# Side-chain substitutions in a minibinder against a Claviceps cyanovirin-N domain protein

A loop phenylalanine stood out at the modelled binding site on this target, a cyanovirin-N domain-containing protein from Claviceps. Other aromatic and aliphatic side chains shared the site, along with a few charges.

The target sequence was: MYALSLLALLLPLVAADTHNWCTCKSWTKGGDWGVNQQLSYFVCVVDYKGVAKFNPHNHLCERLDGFQFDGDTWEGHCKAAGMGYFPIKPDGTMDISGYPLRVDAALGSC

The 80-residue minibinder started as: SKERLEKIKQYFFVATHKFRKIFEKGLEDDEELKATLKQIIEKGQKGIEDDDDSDYDDEQKKTKKIIKKTLKKFMKKLNQ

Structure prediction before any mutation:
Amino acid sequence: MYALSLLALLLPLVAADTHNWCTCKSWTKGGDWGVNQQLSYFVCVVDYKGVAKFNPHNHLCERLDGFQFDGDTWEGHCKAAGMGYFPIKPDGTMDISGYPLRVDAALGSC
Amino acid sequence: SKERLEKIKQYFFVATHKFRKIFEKGLEDDEELKATLKQIIEKGQKGIEDDDDSDYDDEQKKTKKIIKKTLKKFMKKLNQ
Repeated sequence: MYALSLLALLLPLVAADTHNWCTCKSWTKGGDWGVNQQLSYFVCVVDYKGVAKFNPHNHLCERLDGFQFDGDTWEGHCKAAGMGYFPIKPDGTMDISGYPLRVDAALGSC
Repeated sequence: SKERLEKIKQYFFVATHKFRKIFEKGLEDDEELKATLKQIIEKGQKGIEDDDDSDYDDEQKKTKKIIKKTLKKFMKKLNQ
């Protein structure tokens, strides 16, 4: 049974690339890549409710205790939401009064 | 119009995103989230109903049909 015990010891030594904060970057044809505050806010409150909180002063989605971001998962959320998202109101709910927003490309940055 | 189809796609993508969050991530008890999703789907469905598709090519017609069918399925699930 040493193989299972040895594997268990190796799991803590293989550190995943985890992060305390993340933001979405986006690009639209005719412009440059940059931080997209609205997209980051949407992903943070929609996909990370209860495990992260959006900081309006630095525009980052910041972990709460007991959570760490997986960078690839965060980037997947940025890309999916980039195809259609809404502004987030100060109370943390979606503002659906206008048309959805979109971007031409999105990336995660953690 | 083709411009309208792009807005319909955007409603579809946000609705799909929220639907997965509710039913794949265990948020079925969040009634406020479900109510907001219903409103988004209704806006998308109205956009589909109001859309003049007489000049669409085969791919655009197929895309619209898929979105219409999928939003109907989402609404049916939300009303269970």

All structures and binding changes came from a model's assessment of each variant's interface, and none was measured.

That phenylalanine, target Phe86, met Tyr11 and Val14 from the binder's first helix and Ile40 from its second. Each variant was made from the parent sequence, meaning the best design up to that point.

Variant 1. Honestly, changing lysine 21 to arginine looked like a wash in the prediction. In the first helix, the lysine lay against target Asp47 and hydrogen-bonded to its backbone. Arginine did the same and also bonded to the backbone of target Val46, without evident benefit, so Lys21 stayed.

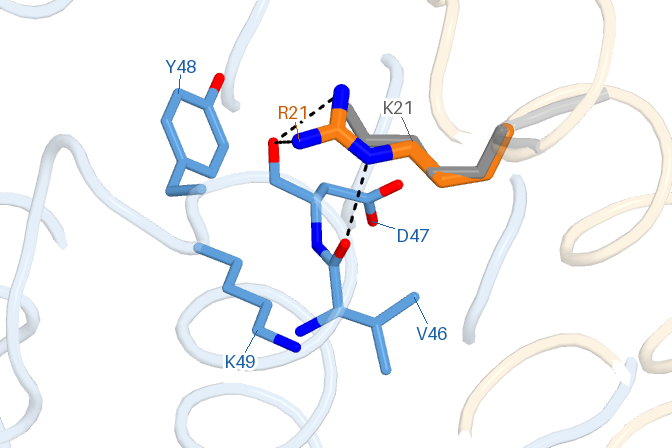
Lysine 21 to arginine, with the old side chain in gray, the new one in orange, and target Val46, Asp47, Tyr48 and Lys49 in blue. Each close-up shows one of several predicted models, with close polar atoms joined by dashes; the text follows the consensus of the predictions, so the two can differ.

Variant 2. For this binder, glutamine 10 to leucine was predicted to hinder binding. Both residues reached from the first helix to target Pro100 and Arg102, but with leucine, binder Val14 lost contact with target Phe42 and binder His17 no longer rested against target Asp47. The helix may have settled differently, and the substitution was dropped.

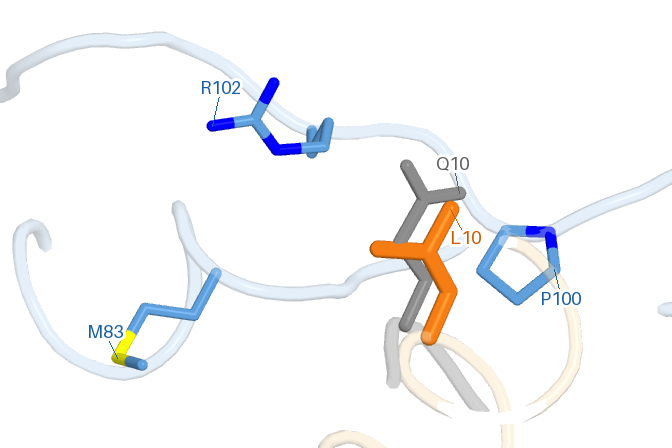
Glutamine 10 to leucine, beside target Met83, Pro100 and Arg102.

Variant 3. Carrying phenylalanine 13 to valine and aspartate 30 to alanine, the binder was expected to attach far less firmly. Phe13, in the first helix, had leaned on target Met83, while Asp30, in a loop, had formed a salt bridge with target Lys49. The variant could not be placed reliably on the target and was discarded. Losing the ring, the charge or both could have been responsible.

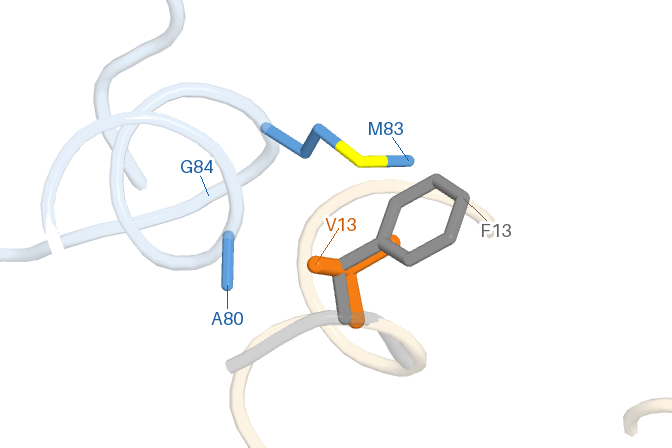
Phenylalanine 13 to valine, near target Ala80, Met83 and Gly84.

Variant 4. The substitutions phenylalanine 13 to leucine and glutamate 32 to tyrosine greatly reduced predicted affinity. Leucine replaced the flat ring against target Met83 with a smaller branched group, and tyrosine added bulk in the second helix, where Glu32 had only grazed target Thr93. No dependable complex emerged, the two effects could not be separated, and neither change was kept.

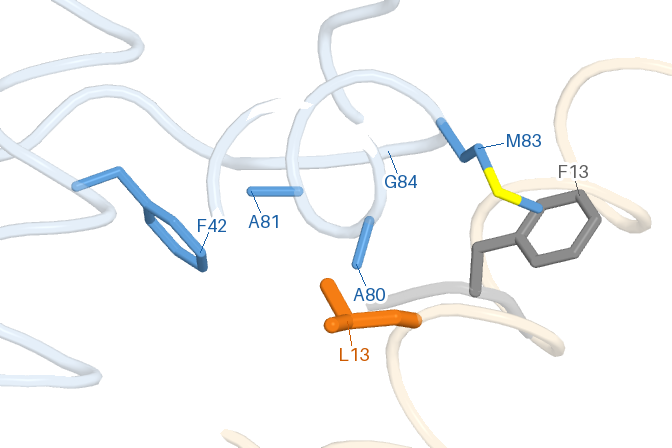
Phenylalanine 13 to leucine, with target Phe42, Ala80, Ala81 and Met83.

Variant 5. The mutant combining lysine 7 to arginine with threonine 36 to serine looked like a long step backward in the model. Lys7, in the first helix, had rested on target Tyr99, and Thr36, in the second, had brushed target Met94. Both changes were conservative, yet the binder's placement became uncertain, which those contacts did not explain. The parent sequence stood.

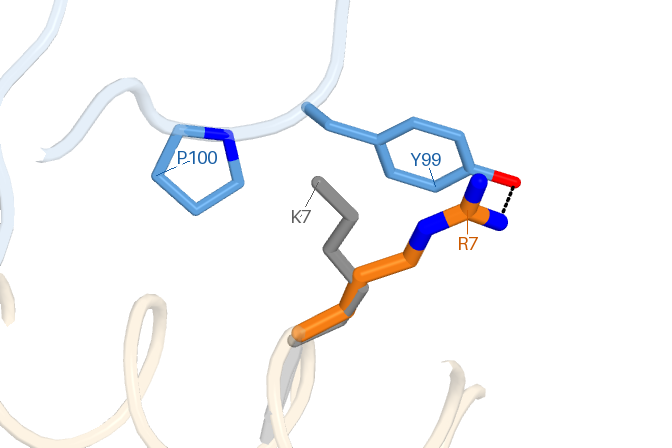
Lysine 7 to arginine, beside target Tyr99 and Pro100.

Variant 6. Aspartate 30 to isoleucine hindered this binder's modelled binding and was set aside. A hydrocarbon side chain could not preserve the loop's salt bridge to target Lys49. That loss was a plausible cause, though there was no trustworthy bound structure to inspect.

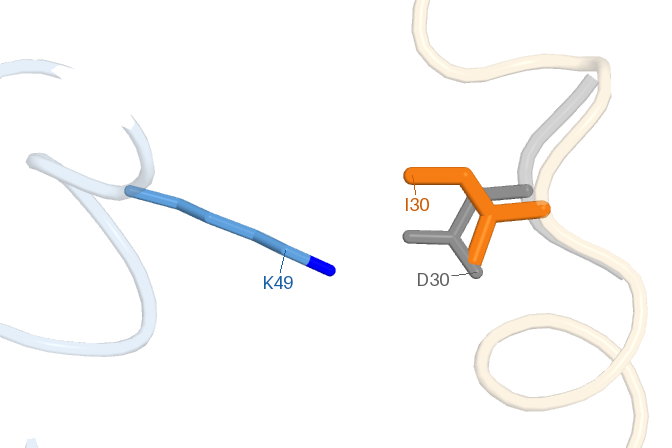
Aspartate 30 to isoleucine, with target Lys49.

Variant 7. With valine 14 changed to arginine, the binder was predicted to hold on much less firmly. The valine had nestled against target Phe42 and Phe86, an aromatic patch probably ill suited to a long, charged side chain. The model found no convincing arrangement of the two proteins, and Val14 stayed.

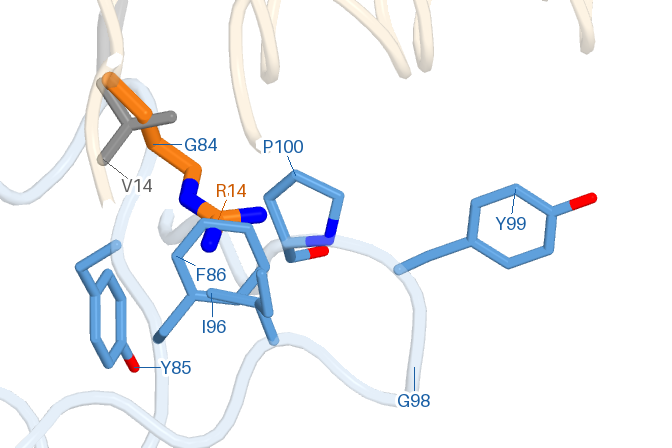
Valine 14 to arginine, laid onto the earlier design's pose, with target Tyr85, Phe86, Ile96, Tyr99 and Pro100.

Variant 8. The valine 14 to alanine substitution sharply reduced computed affinity and was rejected. Alanine lacked the two methyl groups with which valine could reach target Phe42 and Phe86, and the binding geometry became unclear. This parent sequence apparently depended on that hydrophobic contact.

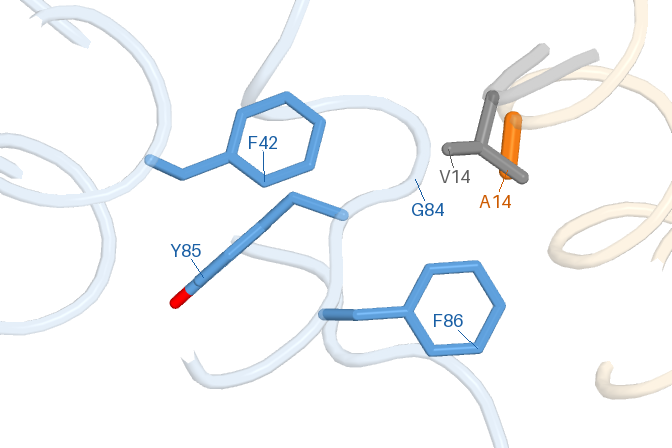
Valine 14 to alanine, among target Phe42, Gly84, Tyr85 and Phe86.

Variant 9. Frankly, the aspartate 30 to leucine mutant looked like a major predicted setback, and it too was dropped. Like isoleucine, leucine offered target Lys49 no opposite charge and left the binder without a reliable position. Both results suggested that the salt bridge mattered, though the contacts did not show why leucine fared worse.

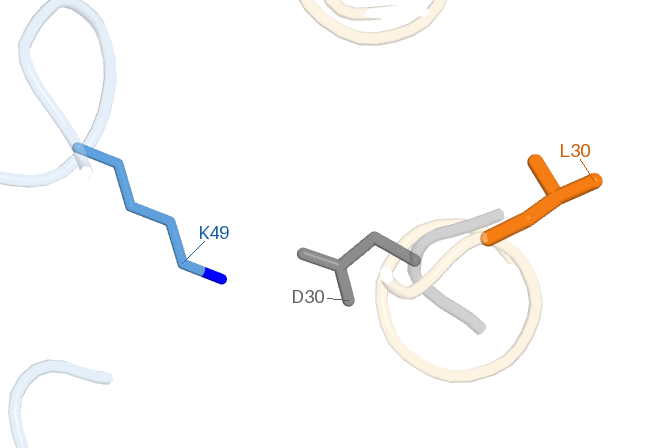
Aspartate 30 to leucine, with target Lys49.

Variant 10. For this binder, lysine 7 to methionine together with phenylalanine 13 to glutamine badly hindered predicted binding. The first removed a charge beside target Tyr99, and the second put a polar amide where a ring had met target Met83. No credible complex resulted, and neither was retained. Every variant lacking Phe13 had fared poorly, but each had carried a second substitution.

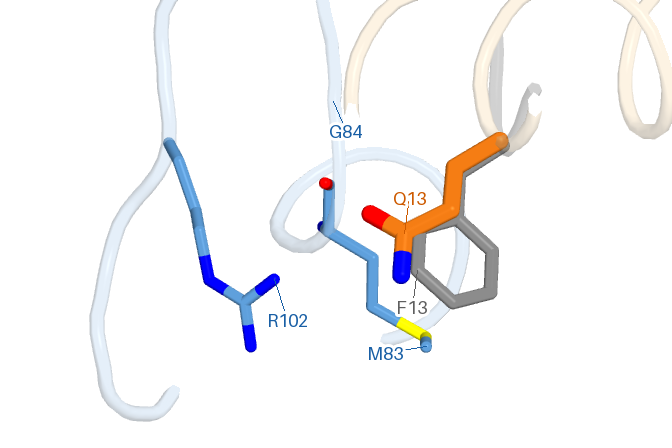
Phenylalanine 13 to glutamine, near target Met83, Gly84 and Arg102.

Variant 11. Carrying glutamine 10 to arginine, the binder was expected to attach more firmly. Arginine kept the contacts with target Pro100 and Arg102 and added a hydrogen bond to the Pro100 backbone. That bond, which a leucine side chain could not make, seemed to outweigh the nearby positive charge of Arg102. Arg10 entered the parent sequence.

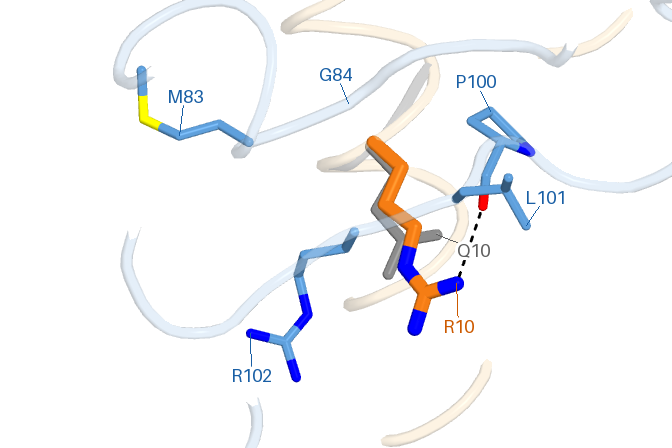
Glutamine 10 to arginine, alongside target Pro100, Leu101 and Arg102.

Variant 12. The histidine 17 to methionine substitution lowered modelled affinity. From the first helix, histidine had hydrogen-bonded to target Asp47 and touched target Ala81, whereas methionine met only target Ala80. Binder Lys18 gained contact with target Val46, while binder Val14 lost target Phe42. The missing hydrogen bond probably contributed, and His17 was retained.

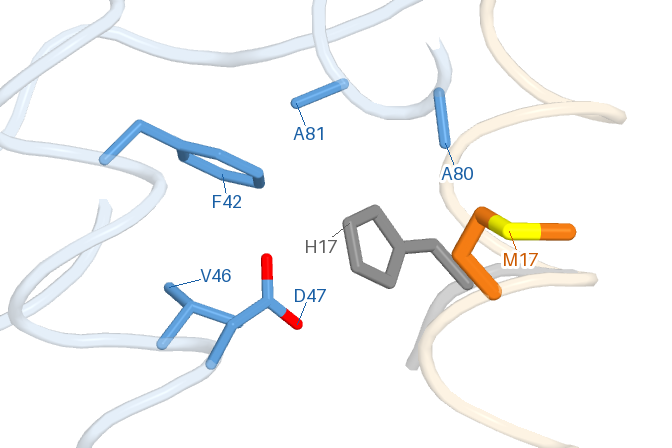
Histidine 17 to methionine, with target Phe42, Val46, Asp47, Ala80 and Ala81.

Variant 13. The lysine 7 to isoleucine mutant looked like a big improvement in the prediction. Isoleucine lay against target Tyr99 as lysine had, while binder Tyr11 lost its contact with that ring. The contacts alone did not explain so large a gain, but a compact hydrophobic side chain may have suited the ring better than a flexible, charged one. Ile7 was carried forward.

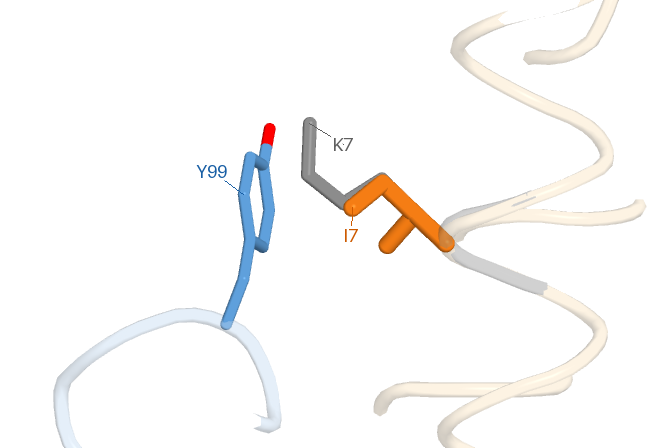
Lysine 7 to isoleucine, beside target Tyr99.

Variant 14. For this binder, lysine 18 to valine plus glycine 47 to glutamate helped computed binding greatly. In the first helix, Lys18 had pressed on target Met94, whereas valine only skimmed it and target Phe42. In the second, Gly47 had made no consistent contact, whereas glutamate reached target Tyr99. Binder Val14 also gained target Tyr85 and Pro100, and binder His17 gained target Phe42, suggesting a more closely seated first helix. Neither substitution could be credited alone, and both joined the parent sequence.

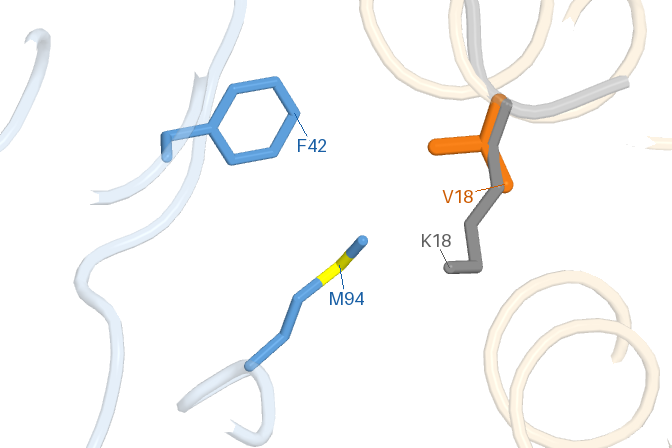
Lysine 18 to valine, near target Phe42 and Met94.

Variant 15. With tyrosine 11 to tryptophan and histidine 17 to tryptophan, the binder was predicted to attach less firmly. Trp11 kept target Phe86 and Pro100 and added Tyr99. Trp17 still hydrogen-bonded to target Asp47 and touched Ala80, but traded target Phe42 and Ala81 for His77. Binder Val14 also lost target Tyr85. One or both larger rings may have disturbed the fit, and neither was kept.

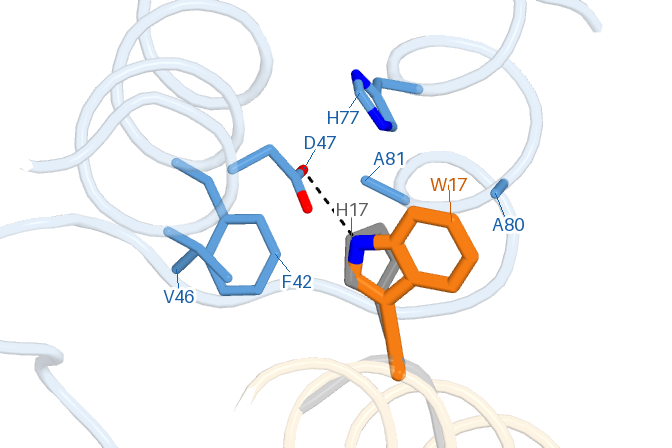
Histidine 17 to tryptophan, among target Phe42, Asp47, His77, Ala80 and Ala81.

Variant 16. The valine 14 to alanine substitution, now made in the updated parent sequence, was about neutral for predicted affinity. Alanine held on to target Gly84 and Phe86 but lost Phe42, Tyr85 and Pro100, and binder Glu47 slipped off target Tyr99. The substitutions adopted since variant 8 had perhaps given the interface enough support to tolerate a smaller side chain. Val14 remained.

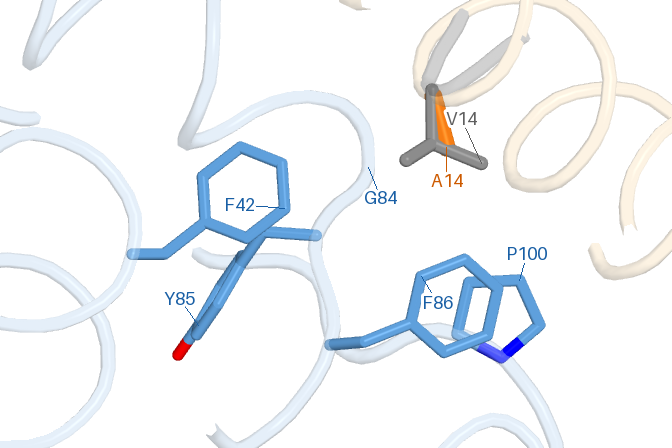
Valine 14 to alanine, with target Phe42, Gly84, Tyr85, Phe86 and Pro100.

Variant 17. Honestly, the lysine 43 to glutamate mutant looked like a wash in the model. The lysine, in the second helix, had lain against target Ile96, while glutamate found no lasting partner. Neither that contact nor the positive charge seemed essential, and the parent sequence was unchanged.

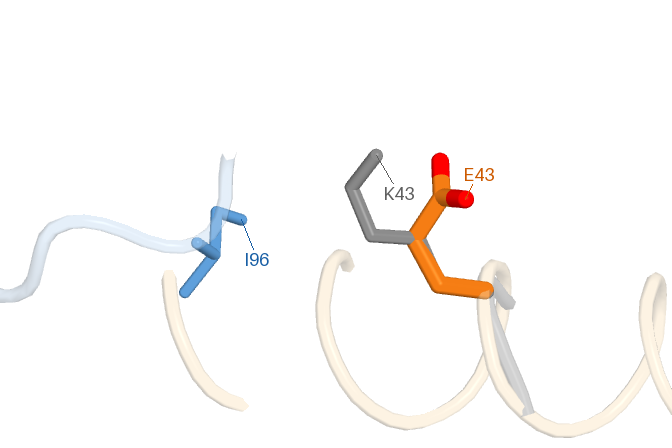
Lysine 43 to glutamate, with target Ile96.

Variant 18. For this binder, lysine 43 to leucine left predicted binding about the same. Leucine preserved the contact with target Ile96, but the more hydrophobic pairing brought no clear advantage, again suggesting a tolerant position. Lys43 stayed.

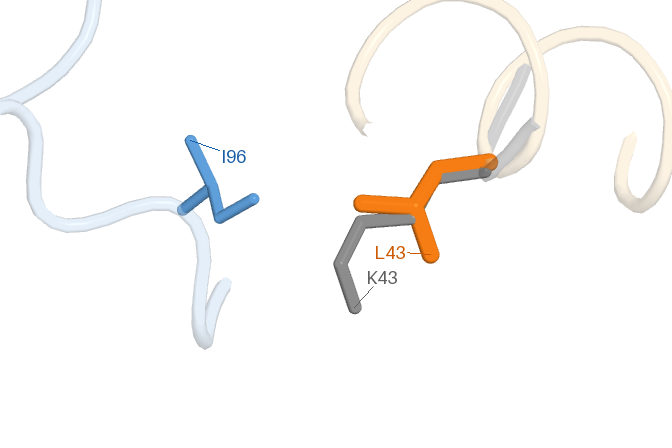
Lysine 43 to leucine, with target Ile96.

The best design overall was variant 14, which ranked far above the start and had a confidently predicted interface. It carried lysine 7 to isoleucine, glutamine 10 to arginine, lysine 18 to valine and glycine 47 to glutamate.

Its sequence was: SKERLEIIKRYFFVATHVFRKIFEKGLEDDEELKATLKQIIEKGQKEIEDDDDSDYDDEQKKTKKIIKKTLKKFMKKLNQ

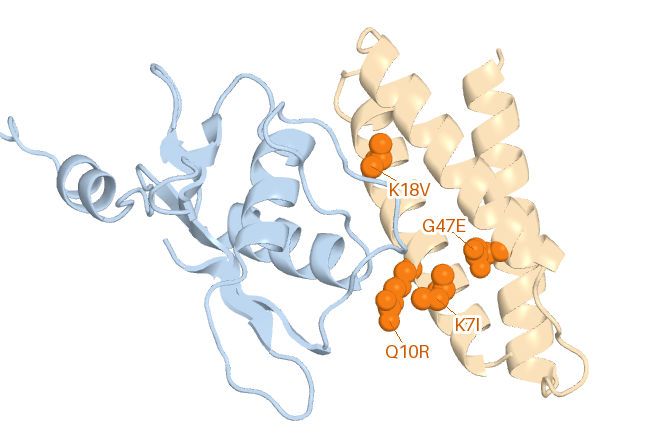
The whole final complex, with the target in pale blue, the binder in pale orange and the side chains that differ from the start as orange spheres.

The predictions favored a binder whose first helix laid hydrophobic side chains on the target's aromatic surface: Ile7 on target Tyr99, Tyr11 on target Phe86 and Pro100, and a compact Val14 against target Phe42, Tyr85 and Phe86. The best design also kept Phe13 on target Met83, though that position was never changed alone. Val18 and Glu47 were favored as a pair. The second helix covered target Phe86, Met94 and Ile96, with binder position 43 accepting positive, negative or hydrophobic side chains.

The favored polar partners were Arg10 for the backbone of target Pro100, His17 for target Asp47 and Asp30 for target Lys49. On the binder, the predictions argued against leucine at 10, arginine at 14, methionine at 17, hydrophobic residues at 30 and paired tryptophans at 11 and 17. Alanine at 14 was tolerated only after the rest of the modelled interface had improved.